# Tuning an antibody against a bacterial nucleotidyltransferase

The target was a nucleotidyltransferase from Verrucomicrobiota, or possibly one domain of it.

Target sequence: MKNKHTILQIIRGIEPEIRDFGVANLWMFGSAARDETIIHDVDFLVEFVDRPSFMAFMNLKFFLEEKIGMPVDLFTKQSCPDRFMRRIKSDLLHVA

Starting antibody Fv: VH: QVQLKESGPGLVQPSQTLSLTCTVSGFSLTSDALNWVRQATGRGLEWMGGVLSASFILYNSALKSRLTITRDTSKSQVFLKMHSLQSEDTATYYCARFGRDKNKYKVKTDAWGQGTTVTVSS VL: DIQMTQSPASLSASLGETVTIECRASEDVYGDLAWYQQKPGKSPQLLIYNTDLLATGVPSRFSGSGSGTQYSLKINSLQSEDVASYFCQHLDLVSLTFGGGTKLELK

In silico complex, binder last:
Amino acid sequence: MKNKHTILQIIRGIEPEIRDFGVANLWMFGSAARDETIIHDVDFLVEFVDRPSFMAFMNLKFFLEEKIGMPVDLFTKQSCPDRFMRRIKSDLLHVA
Amino acid sequence: QVQLKESGPGLVQPSQTLSLTCTVSGFSLTSDALNWVRQATGRGLEWMGGVLSASFILYNSALKSRLTITRDTSKSQVFLKMHSLQSEDTATYYCARFGRDKNKYKVKTDAWGQGTTVTVSS
Amino acid sequence: DIQMTQSPASLSASLGETVTIECRASEDVYGDLAWYQQKPGKSPQLLIYNTDLLATGVPSRFSGSGSGTQYSLKINSLQSEDVASYFCQHLDLVSLTFGGGTKLELK
């Protein structure tokens, strides 16, 4: 099980690969972003440069899971309702 | 062994609500995407929506206003609910895990259910 | 939205012939193009992904090619088990499109 600092170090080390999926921005949120004592999964919000490929989305999810070694819950910014975005806003941490 | 199976009514009336269930085995609903695809007789395939990550569900924009997809991971099931049925909704409905190339990772083969035929008639 | 146009809609060919099925996208899909085979009465199955990569278990007589907006599926040395409908697919999170399909029959 990894903490916030370790997860952020991993993401920094793989930023070029993240960009190769067509990612414009990546944010972490939820328990990992709040650095809670017990983190079971890592929540990410992604924004793609252009049209978000289904394959790029799924491959990014699995890539992050492999590199982090924890389950990843991935969301696209374009597909999240305003209520959901408002709920996570205070947790959002720009990571790439 | 990956298996998917659709179940639901074969015949529904116009304006009614369709409810379908996809039961999966051999993979985790939290690790792979599960999609609904339909095919009207003699027609192409139409992606309807899918559960793409544990809490992220995406819909075809043309169907979004009347379509709800939910899941119950404890039962290994994904559900489709579509309101305001019309005759054009007559189709075979599939649940599927699409094949993918995860960049430098192993390709997973696709897996499809056998499909369930839904007829919308007055 | 991206529209996928397949041609021909139907095709008859003899055993041993080489056939080509075309798929045209309304805009560049950057090689994110798959082909599916659907035998009569069966569910679709992935045949080719990323333009030209064969899915597991697919015979080498199948090949894919293309770039930009124009893509092709080629079947060399047609076999009786190749009687099926074939669909191209481009799938992104904004526009999820299959082609209208091509029905392949034996003469």

The site centered on a hydrophobic helix bearing target F54, F57, M58 and F62, flanked by a loop around P52 and a strand around D73. Antibody residues are labeled heavy-chain or light-chain and numbered sequentially along each chain.

All structures and outcomes here are model predictions, and experiments might disagree. Each step tested one swap on the baseline, the best design up to that point.

## 1. Heavy-chain L52D

L to D at position 52 probably made a far worse binder. The leucine had rested against target F54 and F57, and the variant could not be placed with confidence. Burying a charge against those rings was likely costly.

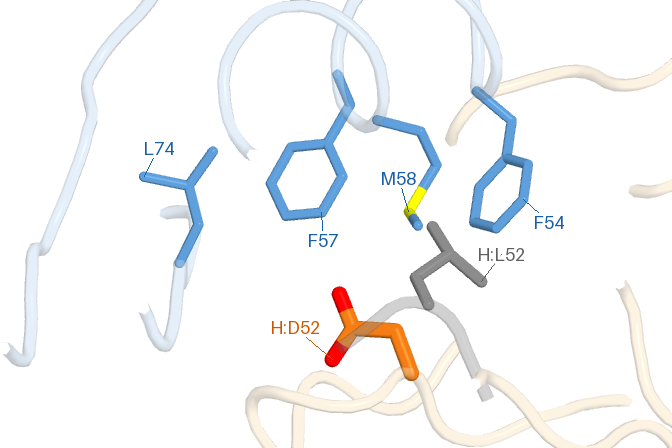
Heavy-chain L52D near target F54 and F57, with the old side chain in gray, the new one in orange and target residues in blue. Here and below, any dashes link polar atoms that lie close in one sampled model; the text counts only contacts that most of the models share.

## 2. Heavy-chain S55A

As for S to A at position 55, predicted binding ended up far worse. Serine had touched target F75 and hydrogen-bonded to target D73 through both backbone and side chain. Alanine gave no reliable pose, suggesting that the hydroxyl was an important anchor.

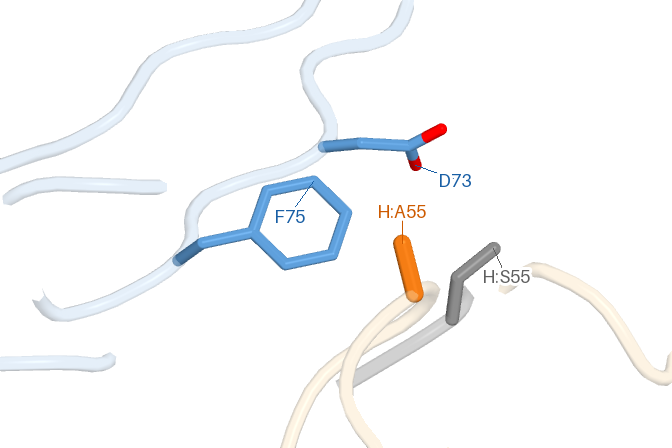
Heavy-chain S55A near target D73 and F75.

## 3. Heavy-chain R100E

With R to E at position 100, the model expected much weaker binding. Arginine had lain against target M55 and F62, while glutamate left the docking uncertain. A shorter, negative side chain apparently suited this stretch of helix poorly.

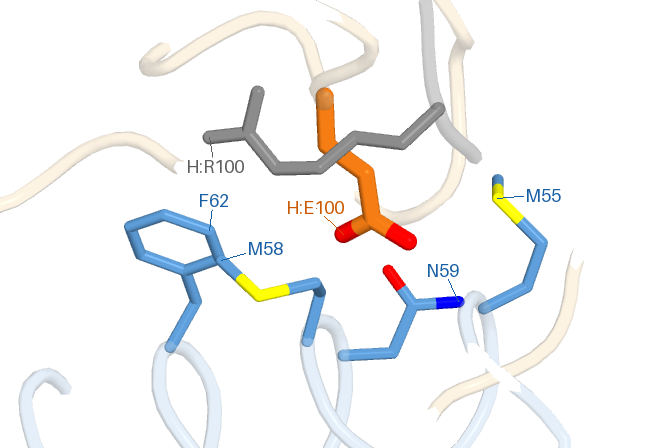
Heavy-chain R100E laid onto the earlier pose, near target M55 and F62.

## 4. Heavy-chain L58R

Computationally, L to R at position 58 compared unfavorably with the baseline. Leucine had only grazed target S79, whereas arginine hydrogen-bonded to its backbone. But the pose shifted, and despite some new contacts, heavy-chain A33 lost target M58 and heavy-chain L52 lost target F54. The long side chain may have bought an edge contact at the core's expense.

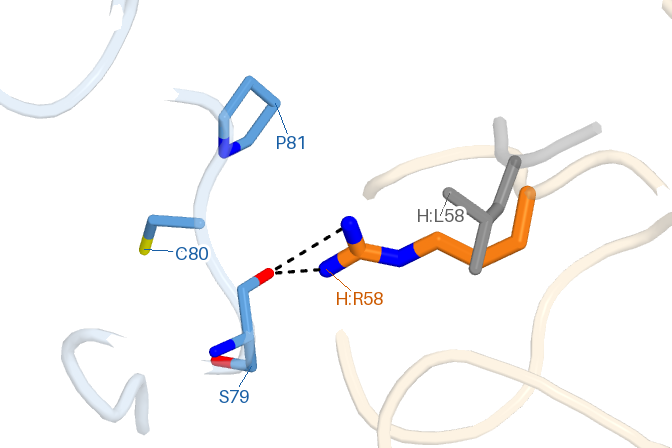
Heavy-chain L58R near target S79 and P81, with the old binder laid onto the new pose.

## 5. Heavy-chain N35L

Modeling N to L at position 35 suggested better binding. Asparagine had hardly reached target F54, but leucine packed against it, plausibly giving the ring a more hydrophobic pocket. Heavy-chain R100 also gained a salt bridge to target E65, while heavy-chain Y105 and V107 met target F62 and M58, respectively. This became the baseline.

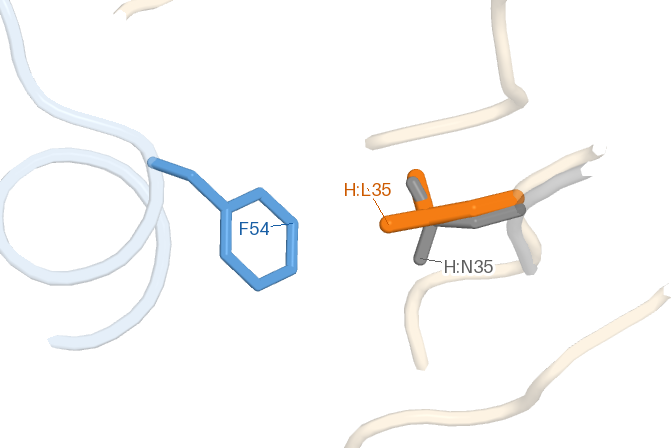
Heavy-chain N35L near target F54.

## 6. Heavy-chain R100Y

R to Y at position 100 was predicted to strongly disfavor the complex. Tyrosine still touched target F62 but lost arginine's hydrogen bond to that residue's backbone and its salt bridge to target E65. Heavy-chain Y105 also left target F21 and F62. Together with the glutamate result, this pointed to a need for positive charge.

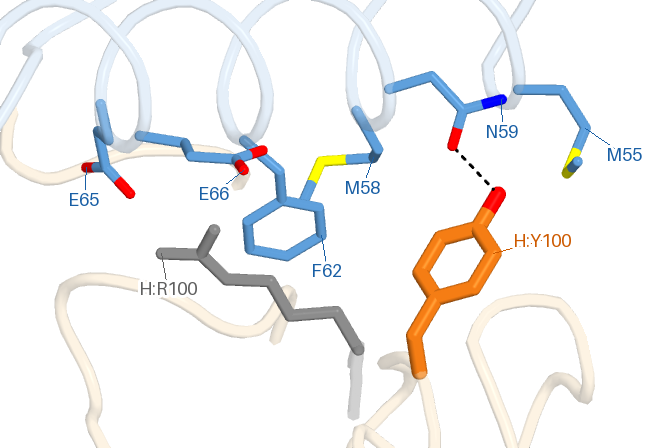
Heavy-chain R100Y near target F62, E65 and E66.

## 7. Heavy-chain S31Y

S to Y at position 31 probably gave a worse binder. The backbone hydrogen bond to target K61 survived, and the ring added packing against target E65 and P71. Those contacts did not explain the decline.

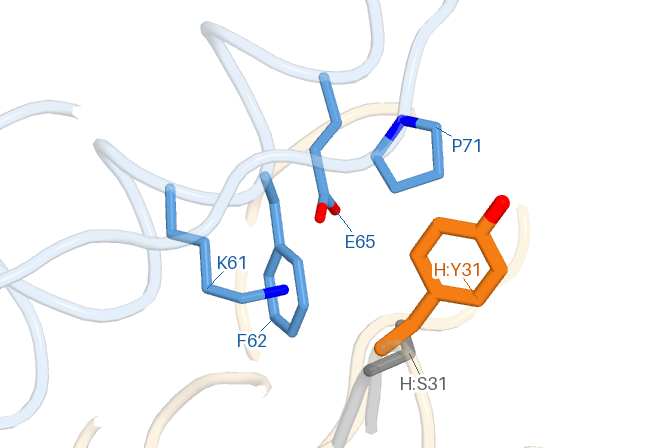
Heavy-chain S31Y near target K61, E65 and P71.

## 8. Heavy-chain A54P

As for A to P at position 54, predicted binding improved. Proline, which has no backbone NH, traded alanine's hydrogen bond to target D73 for packing against that residue, and heavy-chain S53 settled against target L74. The rigid ring may have held CDR-H2 in a shape that fit the strand. This swap joined heavy-chain N35L in the baseline.

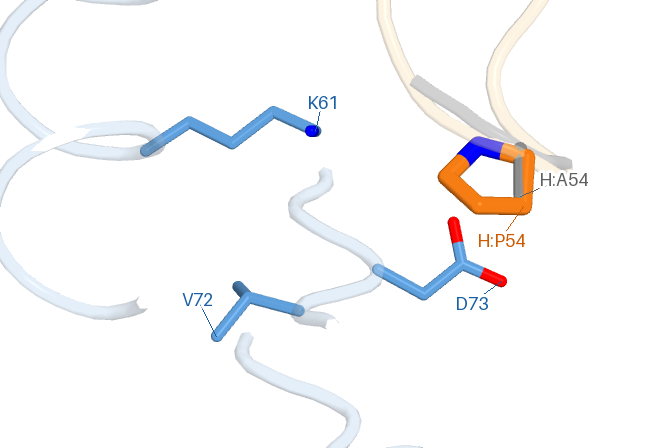
Heavy-chain A54P near target K61, V72 and D73.

## 9. Heavy-chain A33V

With A to V at position 33, the model expected weaker binding. Both residues touched target F54 and M58, but neighboring contacts reshuffled: heavy-chain F98 gained target M58 while heavy-chain L52 lost it. Valine's branch may have crowded an already filled space.

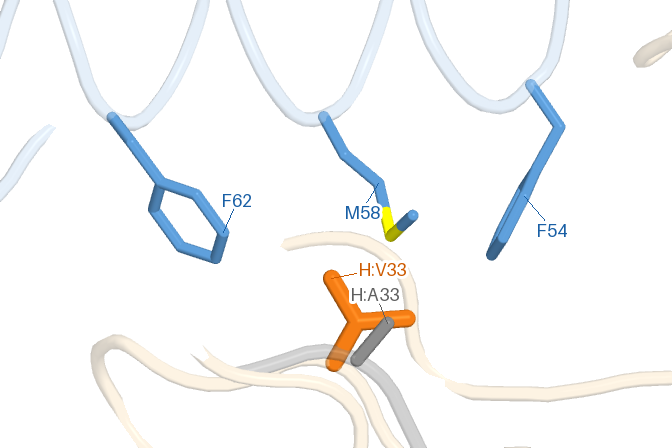
Heavy-chain A33V near target F54 and M58.

## 10. Light-chain N50D

Computationally, N to D at position 50 bound comparably to the baseline. Asparagine had just brushed target M55, and aspartate found no lasting partner. The position seemed peripheral, and the swap was not kept.

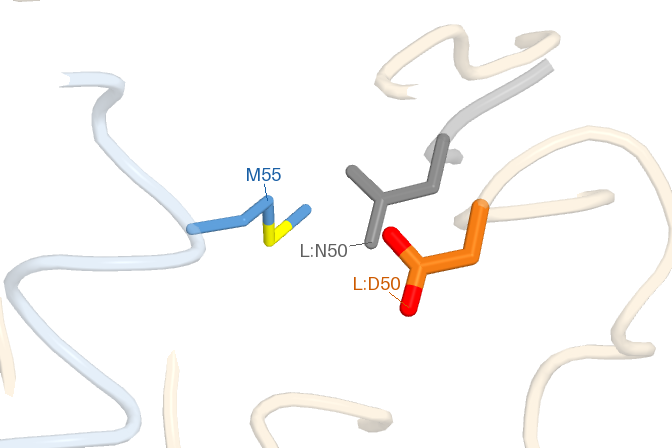
Light-chain N50D near target M55.

## 11. Light-chain Y30E

Modeling Y to E at position 30 suggested essentially unchanged binding. Tyrosine had made no consistent contact. Glutamate sat near the likewise negative target D50, where water may have softened any repulsion. The baseline stayed.

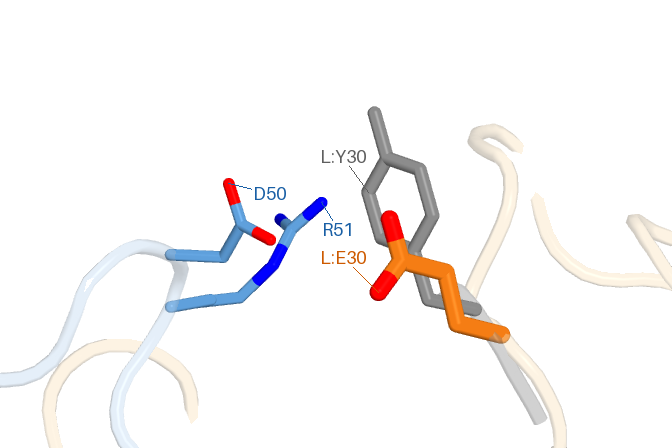
Light-chain Y30E near target D50 and R51.

## 12. Heavy-chain L58V

L to V at position 58 was predicted to favor the complex. Valine gave up leucine's faint contact with target S79, while heavy-chain F56 gained packing on target L74 and light-chain D32 lost packing on target S53. A compact residue may have let CDR-H2 sit better, which would also fit arginine's poorer showing. The swap was carried forward.

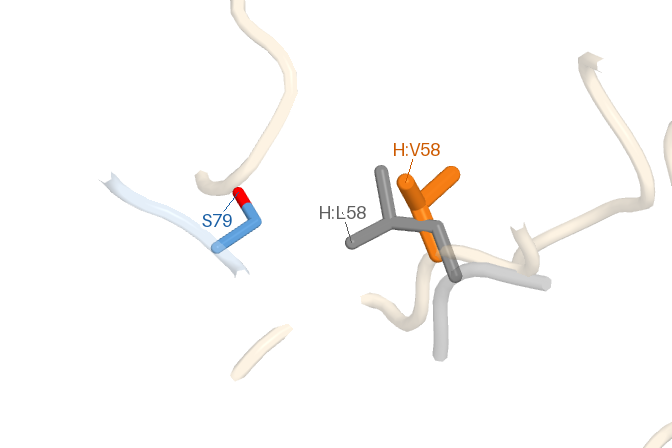
Heavy-chain L58V near target S79.

## 13. Light-chain D32E

D to E at position 32 probably made a worse binder. Aspartate had hydrogen-bonded to target S53, whereas glutamate merely leaned on it. With the charge unchanged, the extra carbon likely spoiled the bond's geometry.

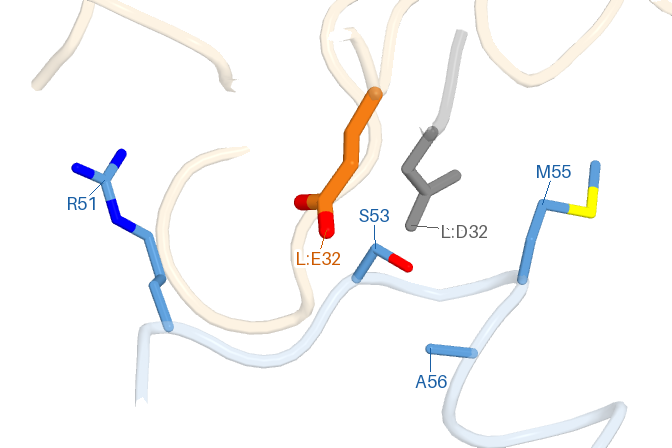
Light-chain D32E near target R51 and S53.

## 14. Light-chain L93F

As for L to F at position 93, predicted binding declined. Phenylalanine kept the backbone hydrogen bond to target P52 and the packing on target P52, S53 and F57, but exchanged target F54 for T76. That central ring was probably the more valuable partner.

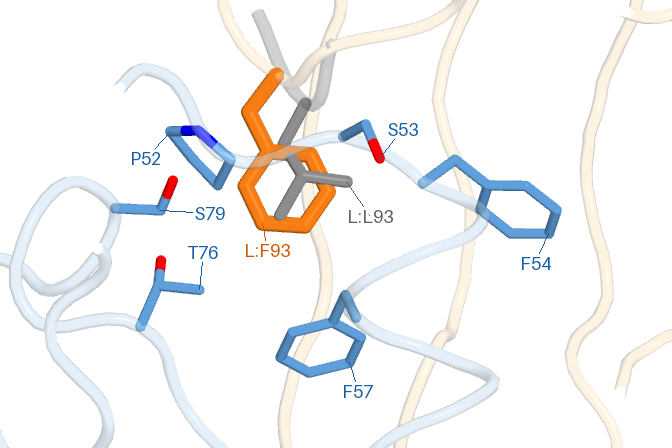
Light-chain L93F near target P52, F54, F57 and T76.

## 15. Heavy-chain Y105K

With Y to K at position 105, the model expected poorer binding. Tyrosine had nestled among target F21, F62 and F63. Lysine instead formed a salt bridge to target E66, apparently too little to replace that aromatic packing.

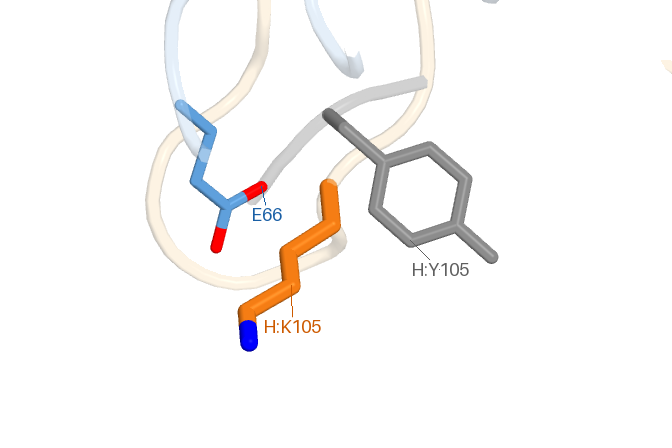
Heavy-chain Y105K near target E66, with the old binder laid onto the new pose.

## 16. Heavy-chain R100Y

Computationally, R to Y at position 100, retried on the current baseline, bound far less favorably. Arginine now paired with both target E65 and E66, and tyrosine kept only the packing on target F62. Heavy-chain Y105 again lost target F21 and F62, hinting that arginine also supported the CDR-H3 loop.

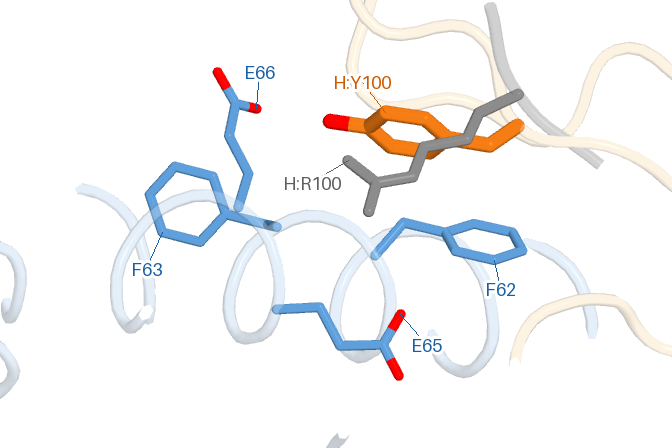
Heavy-chain R100Y near target F62, E65 and E66.

## 17. Heavy-chain K106L

Modeling K to L at position 106 suggested much poorer binding. Lysine had packed against target N59, which leucine scarcely reached. New polar contacts appeared elsewhere, including a salt bridge from heavy-chain K104 to target E66, but heavy-chain Y105 lost target F21 and F62. Lysine may have helped keep that tyrosine seated.

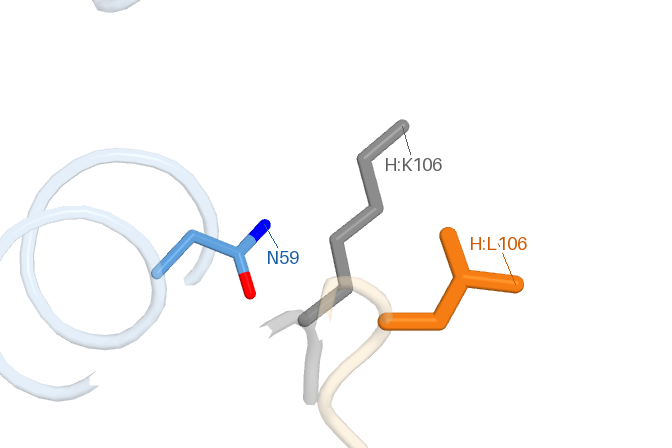
Heavy-chain K106L near target N59.

## The resulting design

The best design came from step 12 and carried heavy-chain N35L, A54P and L58V. It was predicted to bind far better than the starting antibody, with a confidently modeled interface.

Final sequence: VH: QVQLKESGPGLVQPSQTLSLTCTVSGFSLTSDALLWVRQATGRGLEWMGGVLSPSFIVYNSALKSRLTITRDTSKSQVFLKMHSLQSEDTATYYCARFGRDKNKYKVKTDAWGQGTTVTVSS VL: DIQMTQSPASLSASLGETVTIECRASEDVYGDLAWYQQKPGKSPQLLIYNTDLLATGVPSRFSGSGSGTQYSLKINSLQSEDVASYFCQHLDLVSLTFGGGTKLELK

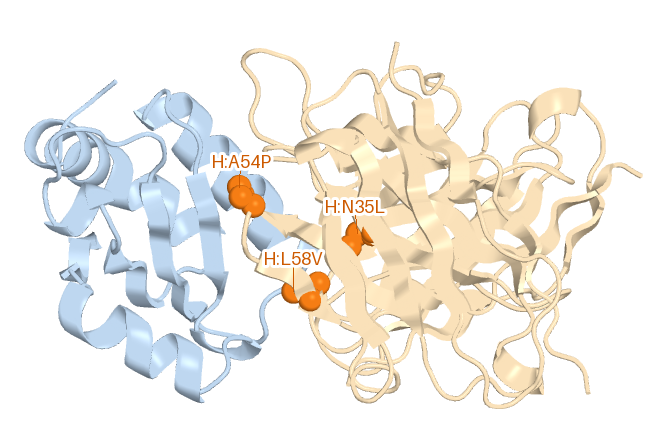
The final complex, with the target in pale blue, the antibody in pale orange and side chains that differ from the start as orange spheres.

## What this target wants

The predictions favored a close hydrophobic fit around target F54, with leucines at heavy-chain 35 and 52 and light-chain 93, and a small alanine at heavy-chain 33. Along the target strand, they favored heavy-chain P54, the hydroxyl of heavy-chain S55 for target D73, and a compact valine at heavy-chain 58.

In CDR-H3, they favored heavy-chain R100 for target E65 and E66, heavy-chain Y105 for the aromatic patch around target F62, and heavy-chain K106 beside target N59. Light-chain 32 did better with the short aspartate facing target S53, while light-chain 30 and 50 tolerated the acids tried.

The models argued against charge in place of hydrophobic packing, extra bulk at heavy-chain 31, 33 and 58 or light-chain 93, and any swap that pulled heavy-chain Y105 off its aromatic partners.